Editing a minibinder against selenophosphate synthetase

The target is selenophosphate synthetase from Flavobacteriia, possibly a single domain of it.

Target sequence: MKMMKKTIAFILLTIAIYSCKNAEKKEEKKALSNTEQVAQAAGFDNWDAIKEVKFTFSVGKMGRNLYDRNWTWNRHTGDVTLIAAPDTVYYNRRQPMDSIQTSADRAFVNDIYWLLPEFKFITDSGTKIIEKSNAVAPISKDTLDMFTIVYSNDGGYTPGDAYDVYYDKKHNLREWVYRQQNDTTIGMMTTFEKFDIINGIKVATDHRTPDRMTRIHLTNIEFNK

Starting binder sequence: MSKRKKKYLKELKVARERLKLAKKNYPKNKKKPWKKIKKVEKLLDEVEDILDAVGDGDDDEYEEELDEARENLTEIEKLLAKLLFERP

A model of the two together, with the target as the first chain:
């Protein structure tokens, strides 16, 4: 009798979680943009509660590590620590920075874009979104939905840098391409692989070029409340 | 041709293709990226010169040259990764 009660309670909890999840996805598809649904699938609703982010950004080729950057970021204070042996840089993103700290912060912004691109797509300003369904993804050749994010970067008539972002029916990212203007196939592309969930935030931890020889790897990931 | 020389010549060719992509991403007036681009060009030319000097003998006979080429190729790959996977 206790075992049957626990089983029934588990089934009811599973059904409630599934029903809430389905209602959320259905409402999101009808009321939310595709970029907003991508962010929500990555756990954007849990982001405001996170006060500290730690991670390692690594670039490798043919199984050899080329370089690492280790980050600690306090979102409340704006304090950031970079450890990239032999260097350590401390700075605050809300304070004036010297040239060394500014270079570290450029790397920080880059590395956050690899860690949490889904959040950046909806929080960055100066973007234009162009959508396409049933596109052929450049690495897998799978048919996926996509959006292109165009960033303004010079203030003139020339379009800025763009990203073609390919995602599946569950709004998980699969591939992206950095694209120069004119929609020509010029740029670096990678996969989104080996997703992990840390405190309700879903992160692609492994990114591979088409030949799989170059890897962007996110490790030691902490999202601390 | 030695195994190491053949491998490094292939890596050199791939690196030159990646450099072309990096050049398309950055106009010449972007000083910081173009400083890296110029360093990659210099290192690529040095690797090519080193490998041209490696003869048909044993890898042991040219070990110092082949080690220098490998070190330069590693630095090239680090710089190209920064140019292609990071934003200025």
């Amino acid at each position: 009798m206790k075992m049957m009660k626990k089983t029934i309670a588990f089934i009811l909890l599973t059904i409630a979680i599934y029903s809430c999840k389905n209602a959320e996805k259905k409402e999101e598809k009808k009321a939310l943009s595709n970029t907003e649904q991508v962010a929500q699938a990555a756990g954007f609703d849990n982001w405001d509660a996170i006060k500290e982010v730690k991670f390692t950004f690594s670039v490798g080729k043919m199984g050899r590590n080329l370089y690492d950057r280790n980050w600690t970021w306090n979102r409340h204070t704006g304090d950031v620590t970079l450890i990239a042996a032999p260097d350590t840089v401390y700075y605050n993103r809300r304070q004036p920075m010297d040239s060394i700290q500014t270079s570290a912060d450029r790397a920080f912004v880059n590395d956050i874009y690899w860690l949490l691109p889904e959040f950046k797509f909806i929080t960055d300003s100066g973007t234009k979104i162009i959508e396409k369904s049933n596109a052929v993804a450049p690495i897998s050749k799978d048919t996926l939905d996509m959006f292109t994010i165009v960033y303004s970067n010079d203030g003139g008539y020339t379009p800025g840098d763009a990203y073609d972002v390919y995602y599946d029916k569950k709004h998980n990212l699969r591939e992206w391409v950095y694209r120069q203007q004119n929609d020509t196939t010029i740029g670096m592309m990678t996969t989104f692989e080996k997703f992990d969930i840390i405190n309700g935030i879903k992160v692609a931890t492994d990114h591979r070029t088409p030949d799989r020889m170059t890897r962007i790897h996110l490790t030691n990931i902490e999202f601390n409340k | 041709m030695s195994k190491r020389k053949k491998k490094y010549l292939k890596e050199l060719k791939v690196a030159r293709e990646r450099l072309k992509l990096a050049k398309k991403n950055y106009p010449k007036n972007k000083k910081k990226p173009w400083k890296k681009i110029k360093k990659v060009e210099k290192l690529l030319d040095e690797v090519e010169d080193i490998l041209d000097a490696v003869g048909d003998g044993d890898d042991d006979e040219y070990e110092e040259e082949l080690d220098e080429a490998r070190e330069n190729l590693t630095e090239i790959e680090k710089l190209l990764a920064k140019l292609l996977f990071e934003r200025p």

Every structure and binding outcome here comes from computation rather than measurement.

1. What does E77K do in the binder's third helix? Result: a large predicted loss against the starting design. E77 rests against target K61 and L66 and forms a salt bridge with K61, whereas the edited binder cannot be placed reliably. A likely reason is repulsion between the new lysine and target K61.

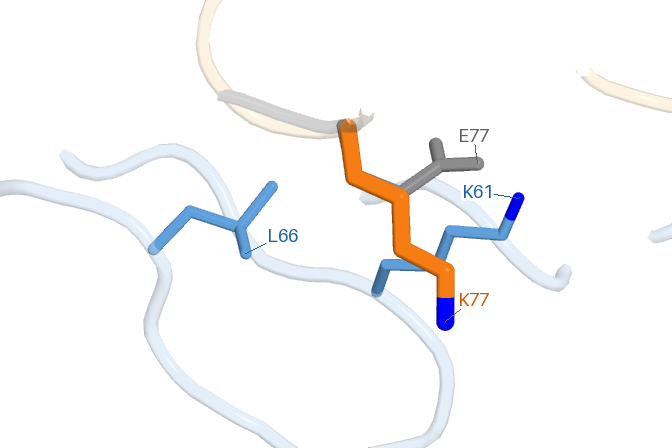
E77K overlaid on the earlier pose near target K61 and L66, with the old side chain gray, the new one orange and target residues blue. Throughout, dashed lines are the polar contacts of just the one model drawn; the text goes by what most predictions agree on, which may be fewer bonds.

2. How do K78T and A81S, both in the third helix, fare together? Result: the design comes out behind in the prediction. Both original residues touch target Y67, and with the two small hydroxyl side chains no convincing binding mode emerges. Either edit could be responsible.

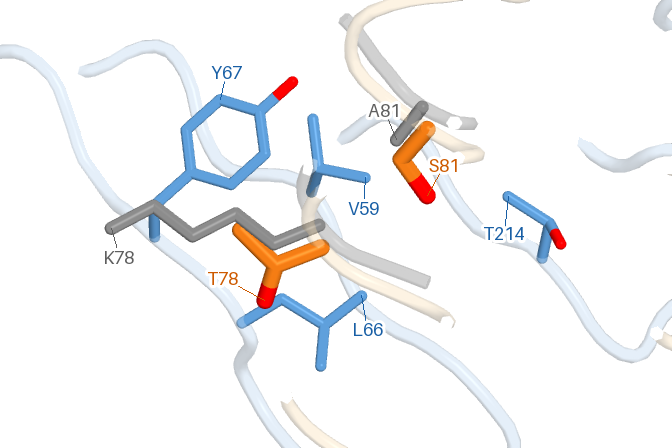
K78T and A81S beside target V59, L66, Y67 and T214.

3. What if K78T is paired with K7S in the first helix? Result: a predicted gain, making this the best design so far. T78 keeps the contact with target Y67, position 7 has no lasting contact either way, and binder E77 switches its salt bridge from target K61 to R64. Neither edit can be credited alone, and both carry forward. Since T78 is tolerated here, A81S becomes the likelier culprit in design 2.

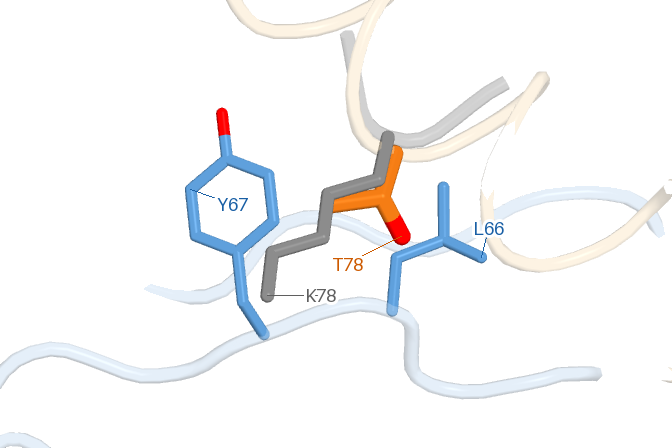
K78T beside target L66 and Y67.

4. What happens with F85E, at the end of the third helix? Result: it is predicted to diminish binding greatly. F85 nestles against target M188, T209 and T214 and makes a backbone hydrogen bond to W114. With glutamate, the complex becomes uncertain, probably because a charged group is costly to bury where an aromatic ring sat.

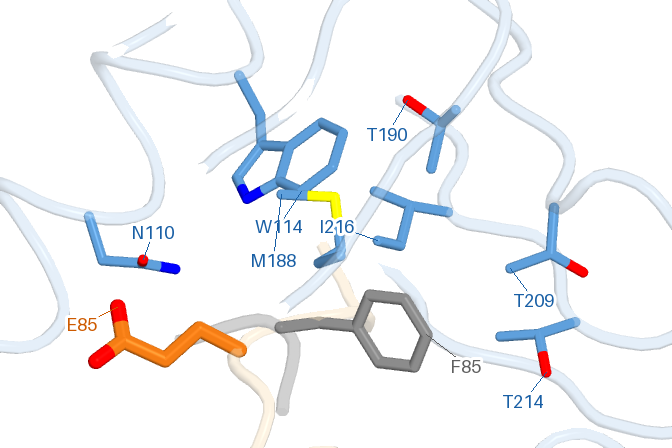
F85E overlaid on the earlier pose, among target W114, M188, T209, T214 and I216.

5. How about K30V, in the loop after the first helix, with T78M in the third? Result: the design falls far behind in the prediction. K30 has no persistent target partner, T78 leans on target Y67, and the edited binder finds no dependable placement. These contacts do not explain the loss or single out an edit.

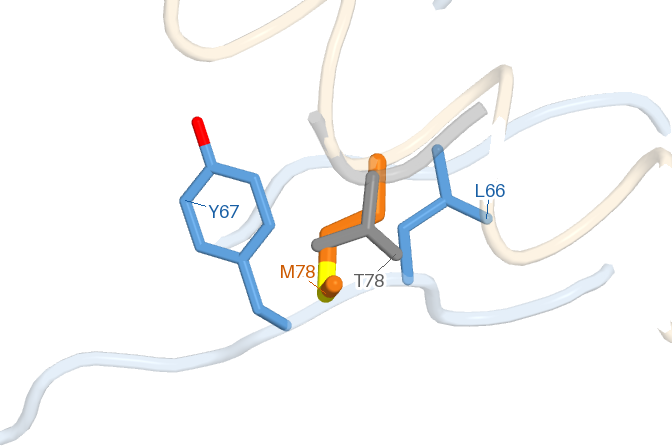
T78M next to target L66 and Y67.

6. What does E86A do in the binder's tail? Result: it is predicted to be strongly deleterious. E86 hydrogen-bonds to target Y67, lies against Y67 and N110, and forms a salt bridge with R69. Alanine's methyl group can supply neither polar interaction, which plausibly explains why the binder no longer docks convincingly.

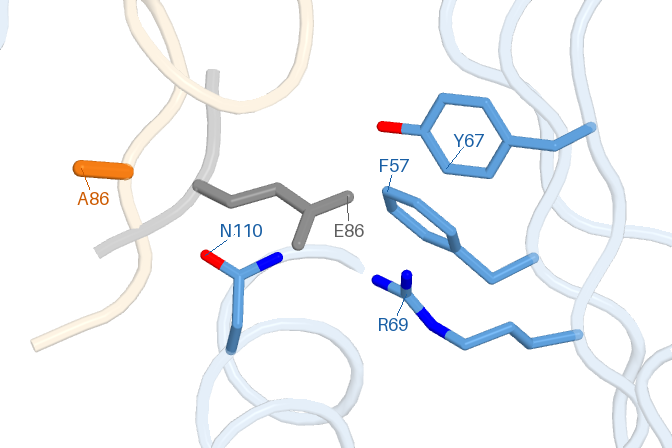
E86A overlaid on the earlier pose, near target Y67, R69 and N110.

7. What comes of V14T in the first helix plus R87G in the tail? Result: a predicted loss. Position 14 only grazes target K61 with either residue. R87 has a backbone hydrogen bond to target N110, which G87 hardly reaches. Glycine's flexibility may loosen the tail, though V14T could also contribute.

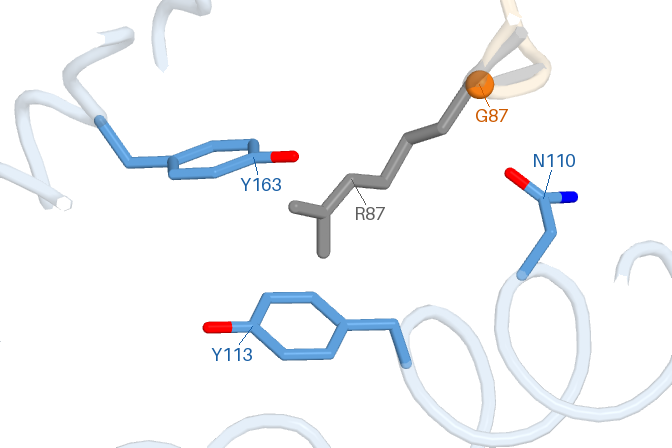
R87G with target N110, Y113 and Y163.

8. How does the binder respond to K30I in the loop and E86L in the tail? Result: a large predicted loss, with no trustworthy model of the complex. K30 has no stable contact to give up, but leucine cannot reproduce E86's polar links to target Y67 and R69. Given design 6, E86L is the likelier cause.

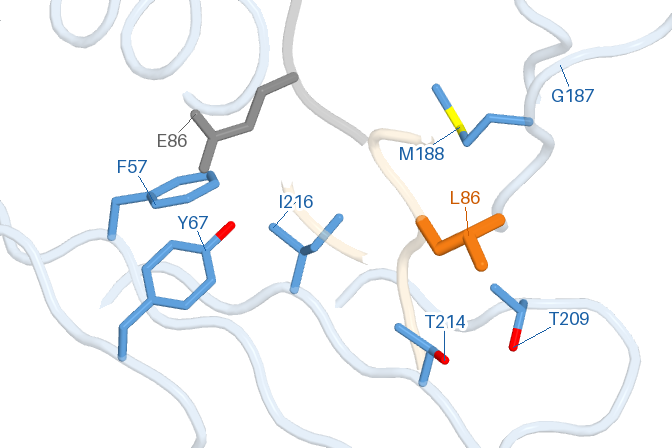
E86L overlaid on the earlier pose, with target F57, Y67, M188 and I216.

9. What about N25R, at the end of the first helix, with E86G in the tail? Result: the pair is predicted to diminish binding sharply. N25 makes a backbone hydrogen bond to target Q180, and E86 engages target Y67 and R69. After the edits, the binder's position is unresolved. Losing the glutamate could account for this, so the design says little about arginine at 25.

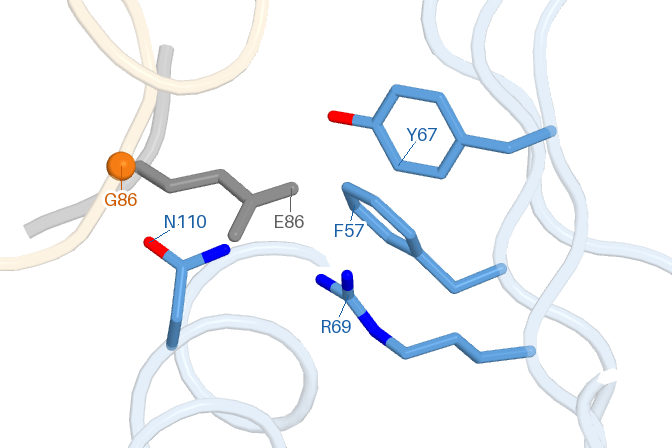
E86G overlaid on the earlier pose, near target Y67, R69 and N110.

10. What does the loop edit K30W do alone? Result: it is predicted to be neutral and is not kept. Tryptophan reaches target Q181, where lysine had no regular partner. An added contact need not improve a design, perhaps because a ring gains little from touching a polar surface.

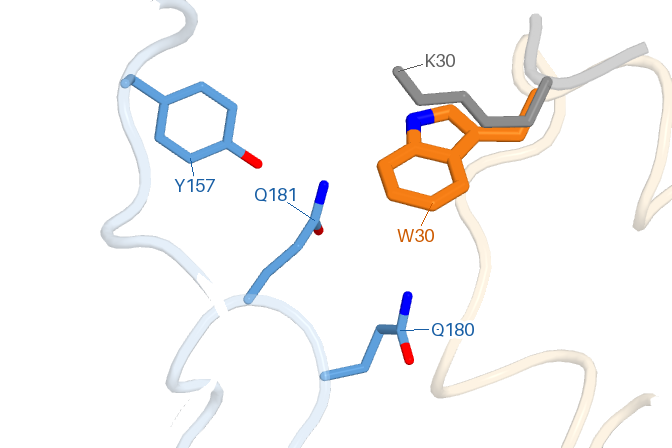
K30W near target Y157, Q180 and Q181.

11. How does N25F fare in the first helix? Result: it is predicted to boost binding and joins the best design so far. In place of a backbone hydrogen bond to target Q180, the residue now packs against target Y178, I186 and M188. This largely nonpolar patch probably suits a broad hydrophobic ring better than a small amide.

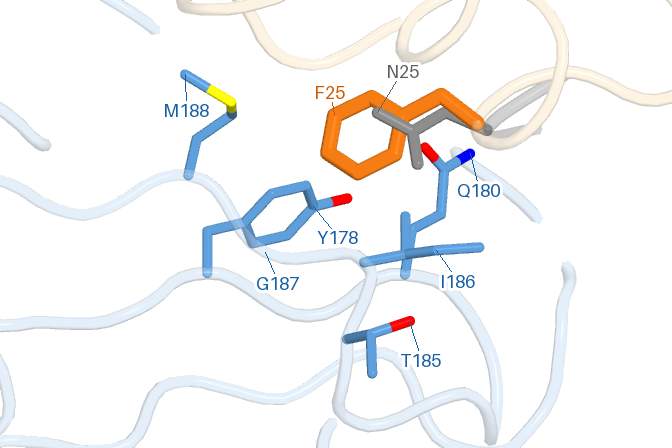
N25F among target Y178, Q180, I186 and M188.

12. What follows from E11K and F25I, both in the first helix? Result: the design comes out behind in the prediction. E11 touches target M62 and pairs with R64, whereas K11 puts a positive charge beside that arginine. I25 meets target Q180 and I186 but loses Y178 and M188. Repulsion and reduced nonpolar packing may both matter.

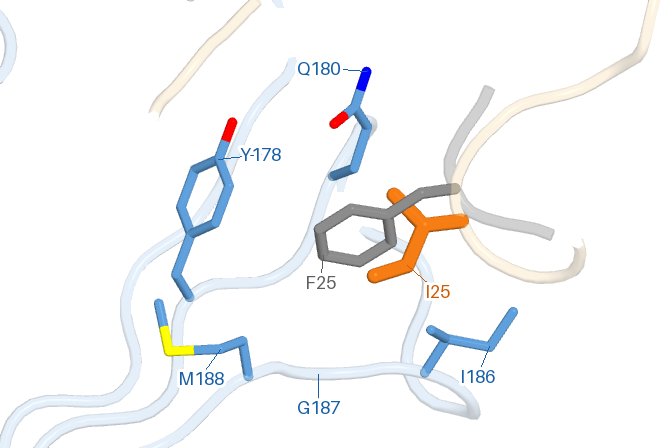
F25I among target Y178, Q180, I186 and M188.

13. What happens when F25T in the first helix accompanies A81Y in the third? Result: a large predicted loss. T25 retains only target I186. A81 just brushes target V59, L66 and Y67, while Y81 presses against V59, Y67 and M188. Elsewhere, binder E11, R18 and K24 lose contacts with target M62, T214 and I186, respectively, and binder E86 nears the like-charged target D111. The bulky tyrosine may shift the binder, but its effect cannot be separated from losing the ring at 25.

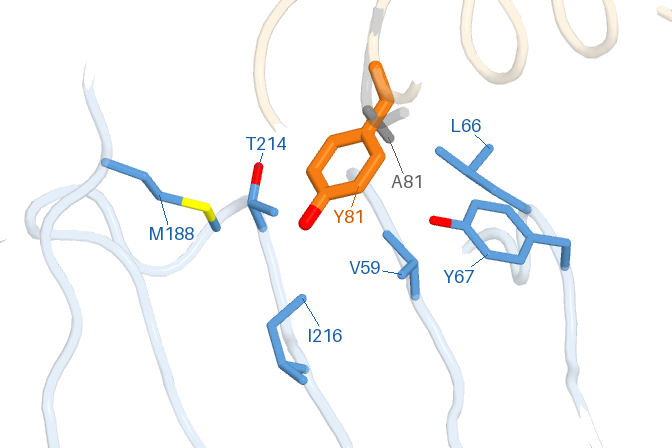
A81Y with target V59, L66, Y67 and M188.

14. What does E77F do in the third helix? Result: it is predicted to be beneficial and carries forward. Position 77 gives up its salt bridge to target R64 and its contact with L66, but still lies against K61. Binder E11 moves from target M62 and R64 to M213 and a salt bridge with K61. Binder V14 also meets target M213, and binder R18 no longer sits near target K61. The ring may suit that lysine's hydrocarbon stem. An acid is evidently optional here, suggesting that the trouble with E77K is the added positive charge.

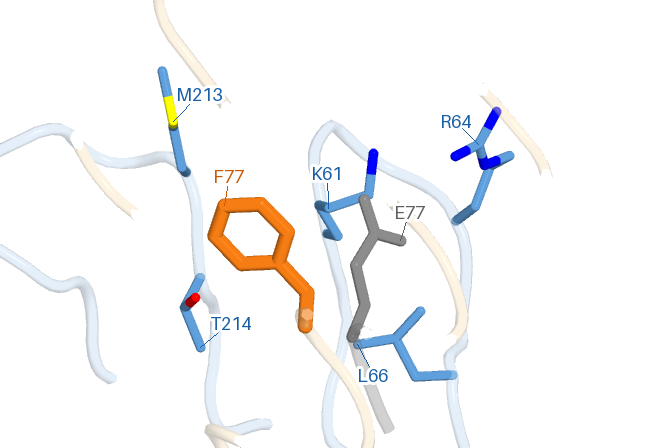
E77F near target K61, R64, L66 and M213.

15. And E11F, in the first helix? Result: the design lands far behind in the prediction. F11 keeps the contact with target M213 and adds M62, and binder F25 picks up target M188, but the salt bridge to target K61 is gone. Together with design 12, this suggests that position 11 needs negative charge more than extra packing.

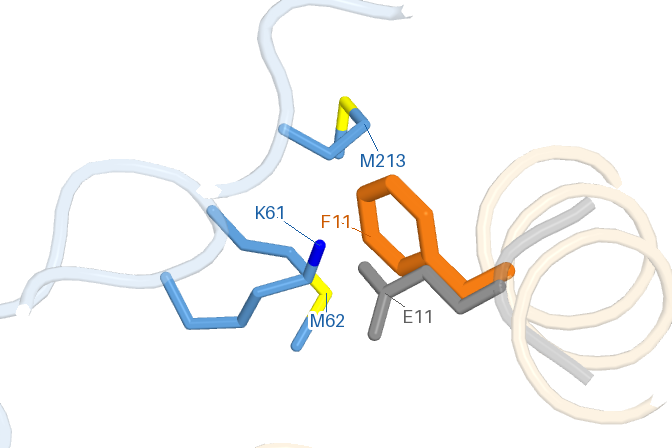
E11F beside target K61, M62 and M213.

16. How do the charge reversals R18D and R70D, in the first and third helices, play out? Result: a predicted gain, and both enter the best design so far. R18 touches target M188, hydrogen-bonds to T209 and T214, and pairs with D211; D18 trades all that for a salt bridge with target K61. R70 faces the like-charged target R64, with which D70 forms a salt bridge and a backbone hydrogen bond. Meanwhile, binder E11 returns to target M62 and R64, binder V14 gains target M62, and binder F25 loses target Y178. Better charge matching is the likely benefit, though neither edit is tested alone.

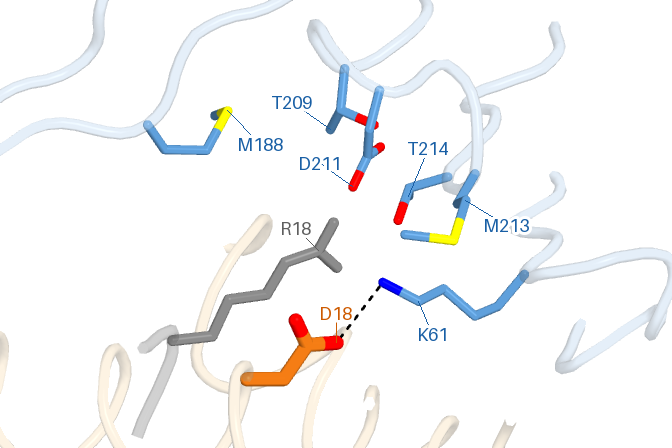
R18D with target K61, M188, T209, D211 and T214.

17. What is the effect of F25L in the first helix with T74E in the third? Result: the pair is predicted to be neutral and is not adopted. F25 covers target I186, G187 and M188, while L25 reaches only I186. Position 74 exchanges a hydrogen bond to target R64 for a salt bridge, and binder P88 gains a contact with target Q180. The edits may offset each other, or each may matter little.

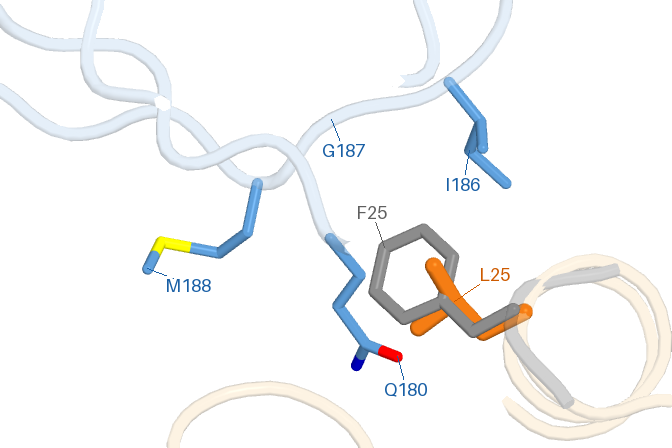
F25L among target Q180, I186, G187 and M188.

The best design overall is design 16, carrying K7S, R18D, N25F, R70D, E77F and K78T. It comes out far ahead of the start in the prediction, with a confidently modelled interface.

Final binder sequence: MSKRKKSYLKELKVAREDLKLAKKFYPKNKKKPWKKIKKVEKLLDEVEDILDAVGDGDDDEYEEELDEADENLTEIFTLLAKLLFERP

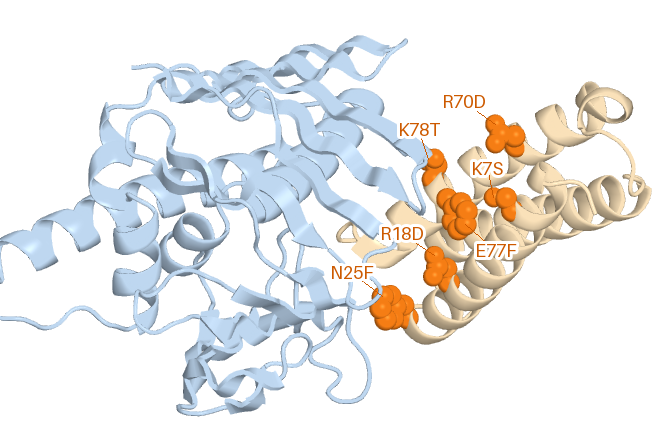
The final complex, with the target pale blue, the binder pale orange and side chains that differ from the start as orange spheres.

What does this target want from a binder? The predictions favor acidic side chains facing target K61 and R64, supplied by binder E11, D18 and D70, with the most direct evidence for E11. They also favor glutamate at binder position 86, linking to target Y67 and R69. For packing, they favor phenylalanine at binder position 85 against target M188, T209, T214 and I216, at 25 against target I186 to M188, and at 77 along target K61, R64 and L66.

On weaker evidence from paired edits, the predictions favor keeping binder T78 and the small A81 beside target Y67, and binder R87 beside target N110. They argue against positive charge near target K61 and R64, an acid at binder position 85, and trading the glutamate at binder position 11 or 86 for a nonpolar side chain.